The target is 50S ribosomal protein L6 from Leptospira, possibly a single domain of it.

Target sequence: MSRIGKAEIKLPDKVEVKQENANIKVKGPLGELSTPIFEGLSVKNENGIVKLERSSEDQKVVALHGLTRALLMNCVKGVSQGWEKILRSTGSVIEPKKEEKIW

Starting minibinder: SYEDLSEEERERISNRRYSNIIDIYEDFVRKAPPDLYEIALKAVRSLLKEVRKLLRRNRRRSRRLIARLERLIAEAKAAAQ

Predicted complex (target, then binder):
């Protein structure tokens, strides 16, 4: 079956995500960012669980799905806690925290 | 919070955001089918305009980001013929 479940993104507190036209707007404590969403994709946000769904298994849509998901994750990290940990680590000690396994 | 940061710290955070975005597009252009490059080009050109607006502070890191974007645009254009 499809890989839609692996596209889930659990939003940190105070982070909001919504699709506006051909963009995904991401708002959080550190600001607001937007990134394009491409043809064949849609955003579904249910109570802070965001899914980026494909309308088909076409190679082109699969490639655009990967691109859009990566950009969305960067926006979520950019407006939320990710930059706080970088600043607290001072210098170049930016260790990826033992991830919470959000697979 | 972001508002408590110095101007230099805010600039480092902003440069890191854009560097990550550029990494993502570079990977896409290198791996995706060439007929998708026109879509990526439109997005990357818009990103270049945004980064150039930030260059009013004229920092070395911003110049490196611009150079990376210009190379990415050239690479994608050559592949999309």

All structures and binding effects described here were predicted by computation, and none was measured.

## Round 1: Y25W/L36K

The binder's Tyr25, in helix 1, lay against target Leu67 and Leu71, while its Leu36, in helix 2, met target Lys60 and Leu64. The pair of edits was predicted to destabilize the complex severely, and no reliable binding mode emerged. Tryptophan may have crowded the leucines, or lysine may have been repelled by Lys60.

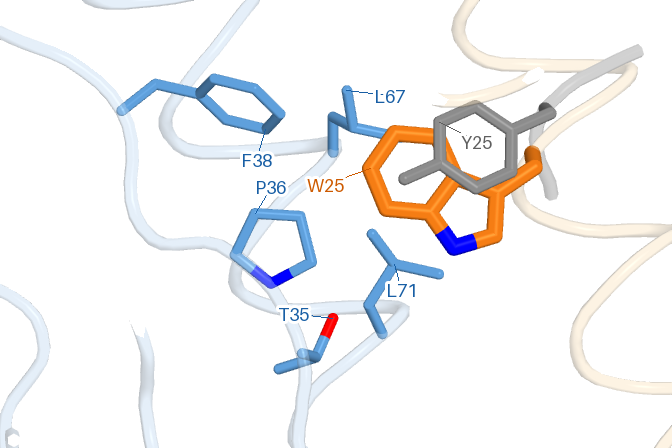
Y25W near target Leu67 and Leu71, overlaid on the earlier pose, with the old side chain gray, the new one orange and target residues blue. Only one of the repeated predictions is pictured each time, with dashes for its possible hydrogen bonds; only those that persist from model to model count as bonds in the text.

## Round 2: I24L/D35R/L36F

Binder Ile24, in helix 1, rested on target Ala70 and Leu71. Asp35, just before Leu36 in helix 2, grazed target Lys60. This variant ranked far worse, and its placement was uncertain. Arginine brought like charge toward Lys60, though either reshaped hydrophobic side chain could also have been responsible.

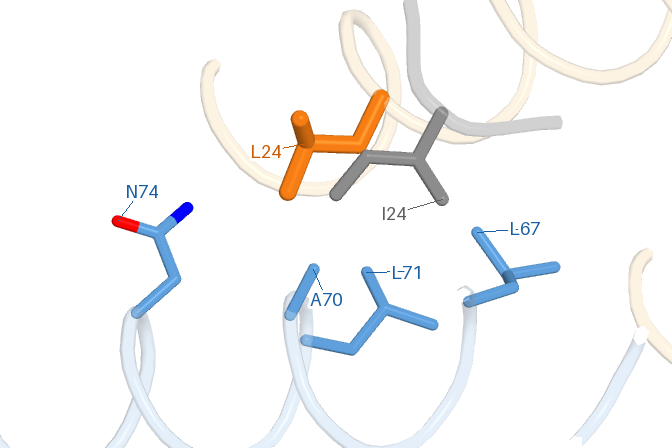
I24L with target Leu67, Ala70, Leu71 and Asn74.

## Round 3: N20Q/F28L/L36M

In helix 1, binder Asn20 hydrogen-bonded to target Asn74 and Phe28 covered target Ala63 and Leu67; Leu36 sat by target Lys60 and Leu64. A large predicted destabilization followed, with no dependable pose. Each edit preserved polarity or hydrophobicity, suggesting that length and shape also mattered at one or more of these sites.

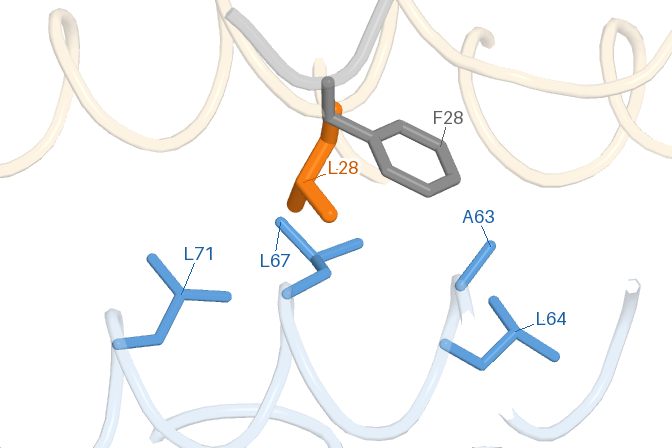
F28L overlaid on the earlier pose, near target Ala63, Leu64 and Leu67.

## Round 4: Y25E/F28Y

These edits replaced the two binder rings that shared target Leu67. The design ranked much worse and could not be placed with confidence. Burying a carboxylate or hydroxyl against leucines costs hydration without offering a hydrogen bond in return, a plausible explanation here.

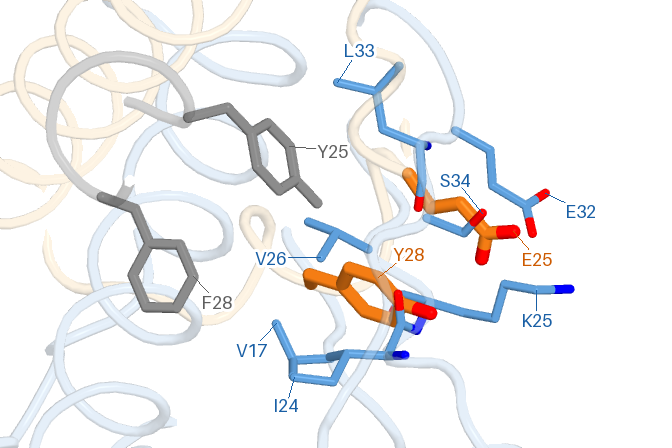
F28Y and Y25E overlaid on the earlier pose, with target residues including Val26, Leu33 and Ser34.

## Round 5: R17E/D35N/L36F

Binder Arg17, in helix 1, touched target Leu33, Gly78 and Trp83 and hydrogen-bonded to the Gly78 backbone. Asp35 and Leu36 lay by target Lys60. Together the edits were predicted to destabilize the complex greatly, leaving its geometry unresolved. Glutamate cannot donate that hydrogen bond, but the repeated L36F was equally suspect.

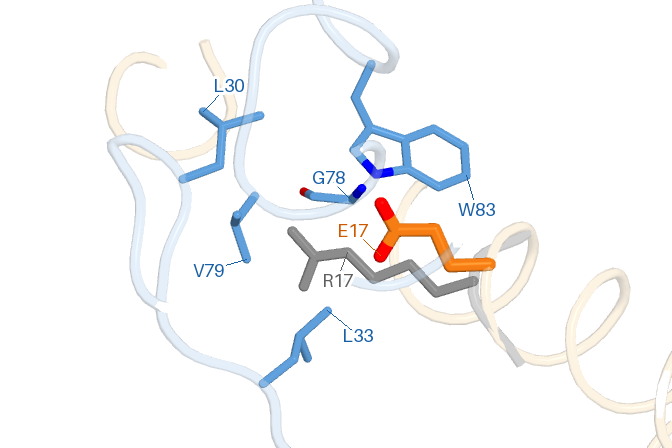
R17E overlaid on the earlier pose, near target Leu33, Gly78 and Trp83.

## Round 6: E50Q

Binder Glu50, in helix 2, had no persistent contact with the target. Removing its charge left the ranking essentially unchanged, and the starting sequence remained the working design. The pose moved, but Gln50 also stayed clear of the interface.

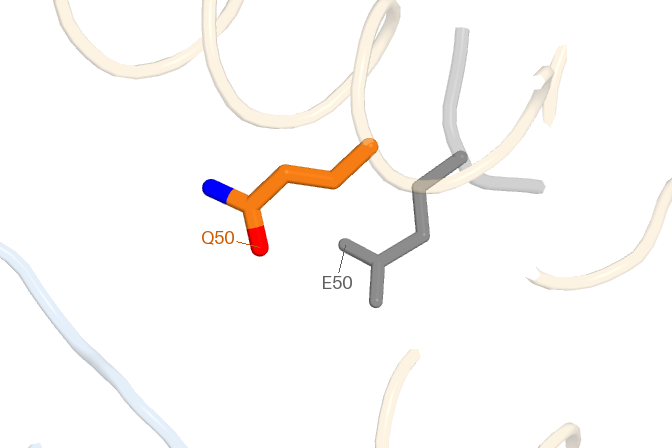
E50Q, with no target residue near enough to show.

## Round 7: L5Q/D35E/L36G

Binder Leu5, in the N-terminal loop, made no lasting target contact, whereas Asp35 brushed target Lys60 and Leu36 met both Lys60 and Leu64. The variant ranked far worse, without a trustworthy pose. Glycine removes the side chain and tends to loosen helices, making L36G a likely contributor.

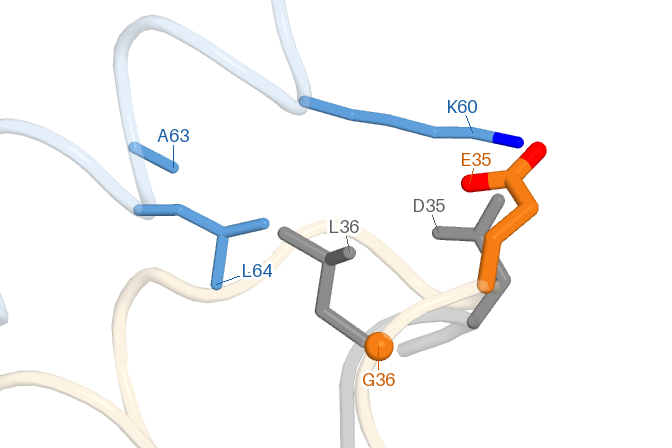
L36G and D35E overlaid on the earlier pose, beside target Lys60, Ala63 and Leu64.

## Round 8: I21Q/I24W/F28M

Along binder helix 1, Ile21 skimmed target Leu71 and Asn74, Ile24 met Ala70 and Leu71, and Phe28 met Ala63 and Leu67. Changing all three was predicted to be strongly destabilizing, and no clear docking arrangement remained. Added polarity, extra bulk and a lost ring could each have spoiled the fit against the target helix.

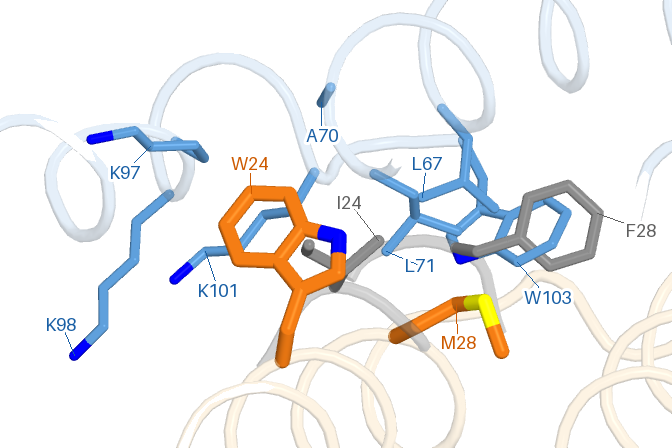
I24W and F28M with target residues including Leu67, Ala70 and Leu71.

## Round 9: F28L/D35S

Binder Phe28 lay over target Ala63 and Leu67, and Asp35 only just reached target Lys60. This pair ranked much worse, with the binder's position in doubt. Leucine may cover less of the patch than a flat ring does, although the loss of negative charge near Lys60 could also have counted.

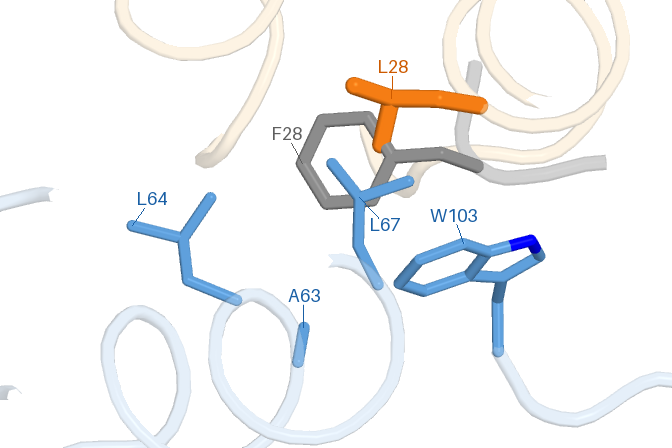
F28L with target Ala63, Leu64 and Leu67.

## Round 10: I24Y/A43D

Binder Ile24 contacted target Ala70 and Leu71, and Ala43, in helix 2, lightly touched target Pro36. The prediction was a severe destabilization with no credible pose. Tyrosine may have been too large, or aspartate poorly suited to a helical site facing a nonpolar residue.

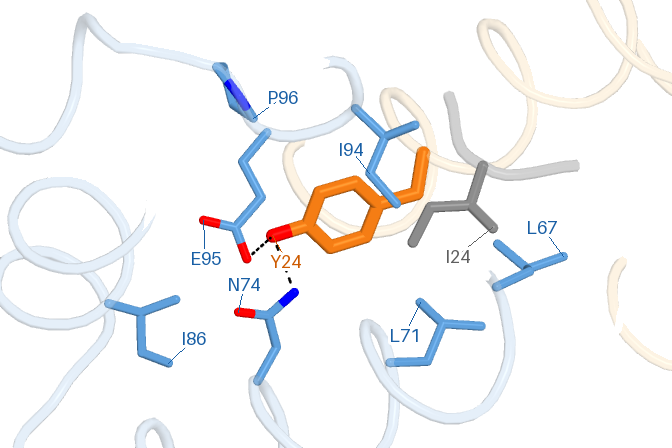
I24Y with target residues including Leu67, Leu71 and Asn74.

## Round 11: Y2L/F28R

Binder Tyr2, in the N-terminal loop, leaned on target Leu30, and Phe28 on target Ala63 and Leu67. With both rings replaced, the design ranked far worse and lacked a well-defined pose. Arginine probably suited the hydrophobic patch poorly, but its effect could not be separated from that of Y2L.

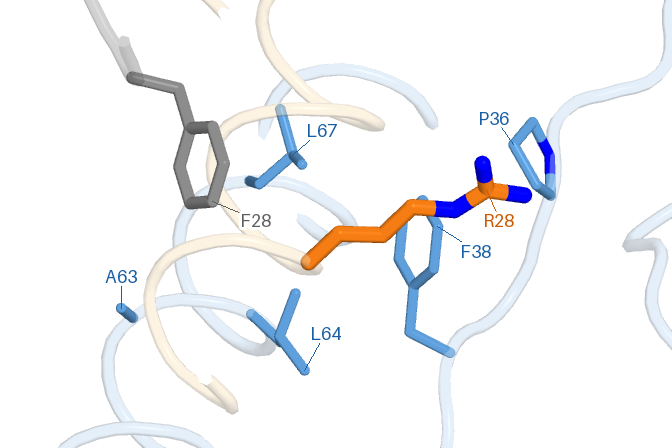
F28R overlaid on the earlier pose, near target Ala63, Leu64 and Leu67.

## Round 12: I24S/L55P

Binder Ile24 sat against target Ala70 and Leu71, while Leu55, in a loop, had no regular target contact. The edits were predicted to stabilize the complex, and this variant became the working design.

In a shifted pose, binder Ser24 hydrogen-bonded to target Asn74, and Asn20 gained a backbone hydrogen bond with the same residue. Binder Arg17 lost its packing against target Trp83, and Pro55 stayed off the interface. A small polar side chain may suit position 24 better than the leucine, tryptophan and tyrosine tried earlier, though proline could have helped by constraining the loop.

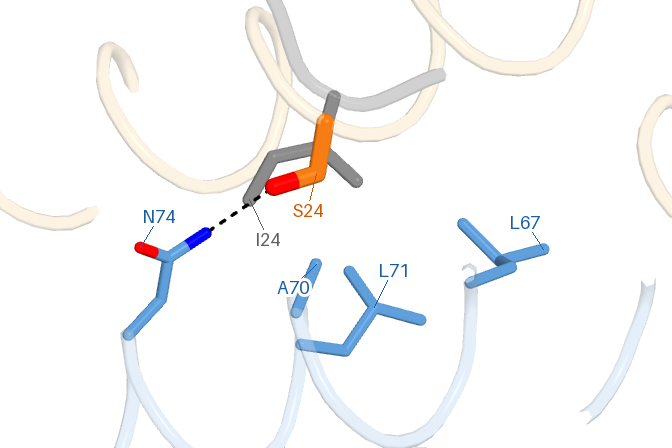
I24S with target Leu67, Ala70, Leu71 and Asn74.

## Round 13: E50Q

In the new working design, binder Glu50 still had no stable contact with the target. This time the edit ranked worse and was dropped. The pose shifted, but Gln50 gained no lasting partner, so the contacts did not explain the difference from round 6.

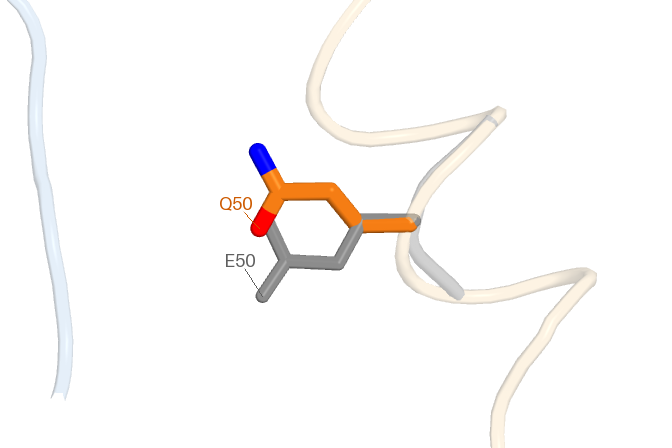
E50Q with the previous binder overlaid on the new pose and no target residue within drawing range.

## Round 14: D35L

Binder Asp35 no longer touched the target consistently. Leucine in its place was predicted to destabilize the complex and was not kept. Leu35 found no steady contact either, although binder Arg12 gained hydrogen bonds to target Thr90 and the Leu87 backbone. Losing a longer-range attraction to target Lys60, or exposing a hydrophobic side chain, might account for the decline.

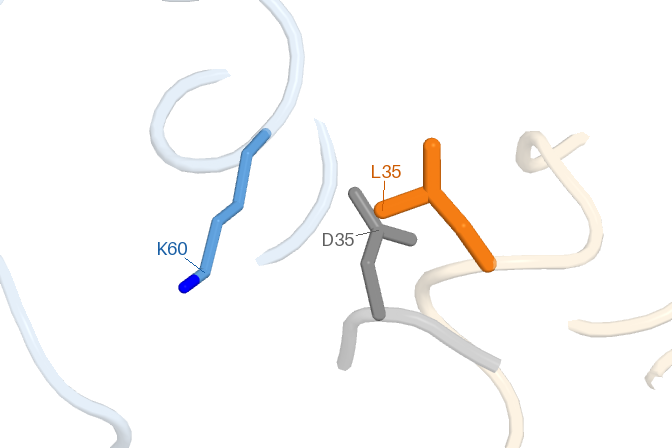
D35L with target Lys60.

## Round 15: R17T

Binder Arg17 now hydrogen-bonded to the backbones of target Leu30 and Gly78 and lay against Leu33 and Gly78. Threonine ranked far better, and this single edit was carried into the working design.

Thr17 nestled against target Gly78 and Trp83, forming a hydrogen bond with the latter. As the pose adjusted, binder Tyr2 picked up target Pro29 and Gln81, and binder Arg16 packed against Trp83. A short, uncharged side chain probably let the helix settle more favorably over the glycine, outweighing arginine's lost hydrogen bonds. Glutamate, tried with other edits in round 5, was both longer and charged.

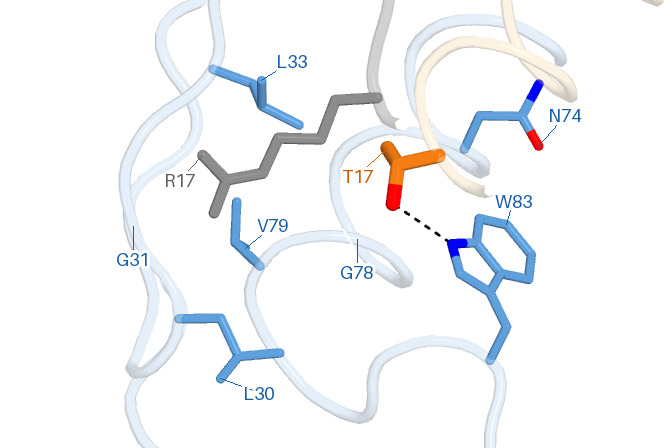
R17T with target Leu30, Leu33, Gly78 and Trp83.

## Round 16: E26R/Y37A/K42R

Binder Glu26, in helix 1, and Tyr37 and Lys42, in helix 2, all lacked sustained target contacts. The combination was predicted to stabilize the complex, and all three edits joined the working design.

None of the new side chains engaged the target steadily. The pose shifted, however, bringing binder Ile21 against target Asn74, Asp35 against Lys60 and Leu36 against Leu64. The benefit was presumably indirect, perhaps through how the binder's helices sat together, and could not be assigned to one edit.

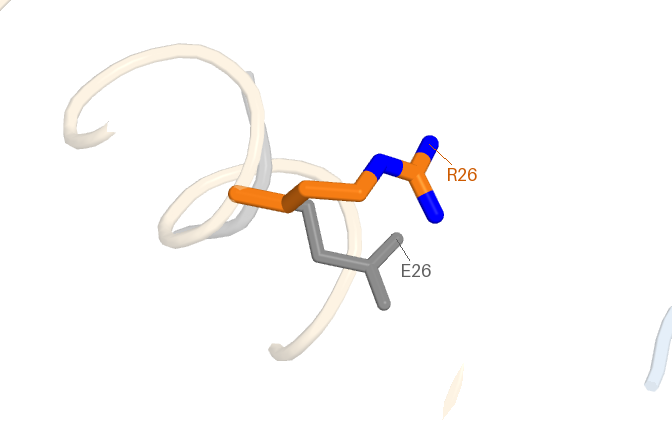
E26R with the previous binder overlaid on the new pose and no target residue close enough to show.

## Round 17: D35E/L36K

Binder Asp35 now formed a salt bridge with target Lys60, and Leu36 packed against Lys60 and Leu64. The variant ranked far worse, had no reliable pose and was discarded. Glutamate retained the negative charge, so the likelier cause was lysine, which put positive charge beside Lys60 in place of a fitted hydrophobic group. As in round 1, L36K was not tested alone.

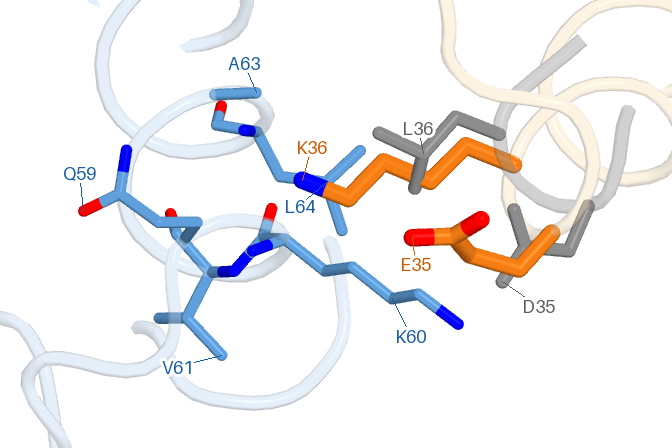
L36K and D35E overlaid on the earlier pose, near target Lys60, Ala63 and Leu64.

## What the target favors

The best design was that of round 16, carrying R17T/I24S/E26R/Y37A/K42R/L55P. It ranked far better than the start, with a confidently predicted interface.

Final sequence: SYEDLSEEERERISNRTYSNIIDSYRDFVRKAPPDLAEIALRAVRSLLKEVRKLPRRNRRRSRRLIARLERLIAEAKAAAQ

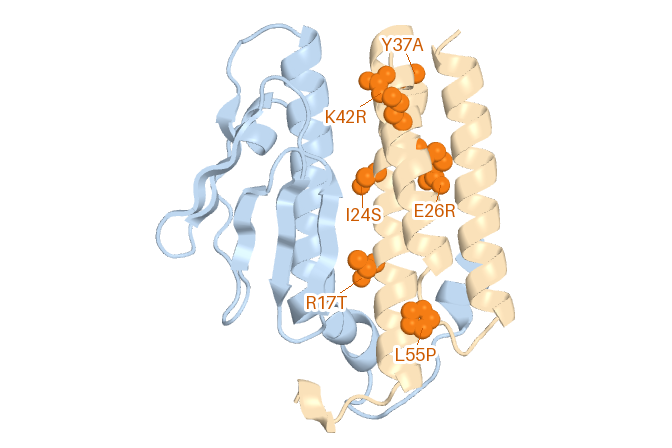
The final complex, with the target pale blue, the binder pale orange and side chains changed from the start as orange spheres.

The predictions favored hydrophobic cover for the target's leucine-rich helix: binder Tyr25 on Leu67 and Leu71, Phe28 on Ala63, Leu64 and Leu67, and Leu36 on Lys60 and Leu64. Binder Ile39 and Ala43 extended this surface to target Phe38, and Asp35 paired with Lys60. Every variant altering position 25, 28 or 36 ranked far worse, though each carried multiple edits.

Toward the binder's N-terminus, the models favored small polar residues. Thr17 against target Gly78 had the clearest support, while Ser24 joined Asn20 and Ile21 around target Asn74. Binder Tyr2, Leu5 and Ile13 gathered on target Leu30, with Ile13 also reaching Trp83 and Ile86, and binder Tyr18 covered Leu33.

The predictions argued against long charged side chains at 17, bulk at 24, charge on the hydrophobic patch and positive charge facing target Lys60. They favored keeping Tyr25, Phe28 and Leu36 as they were, along with the acidic residues at 35 and 50.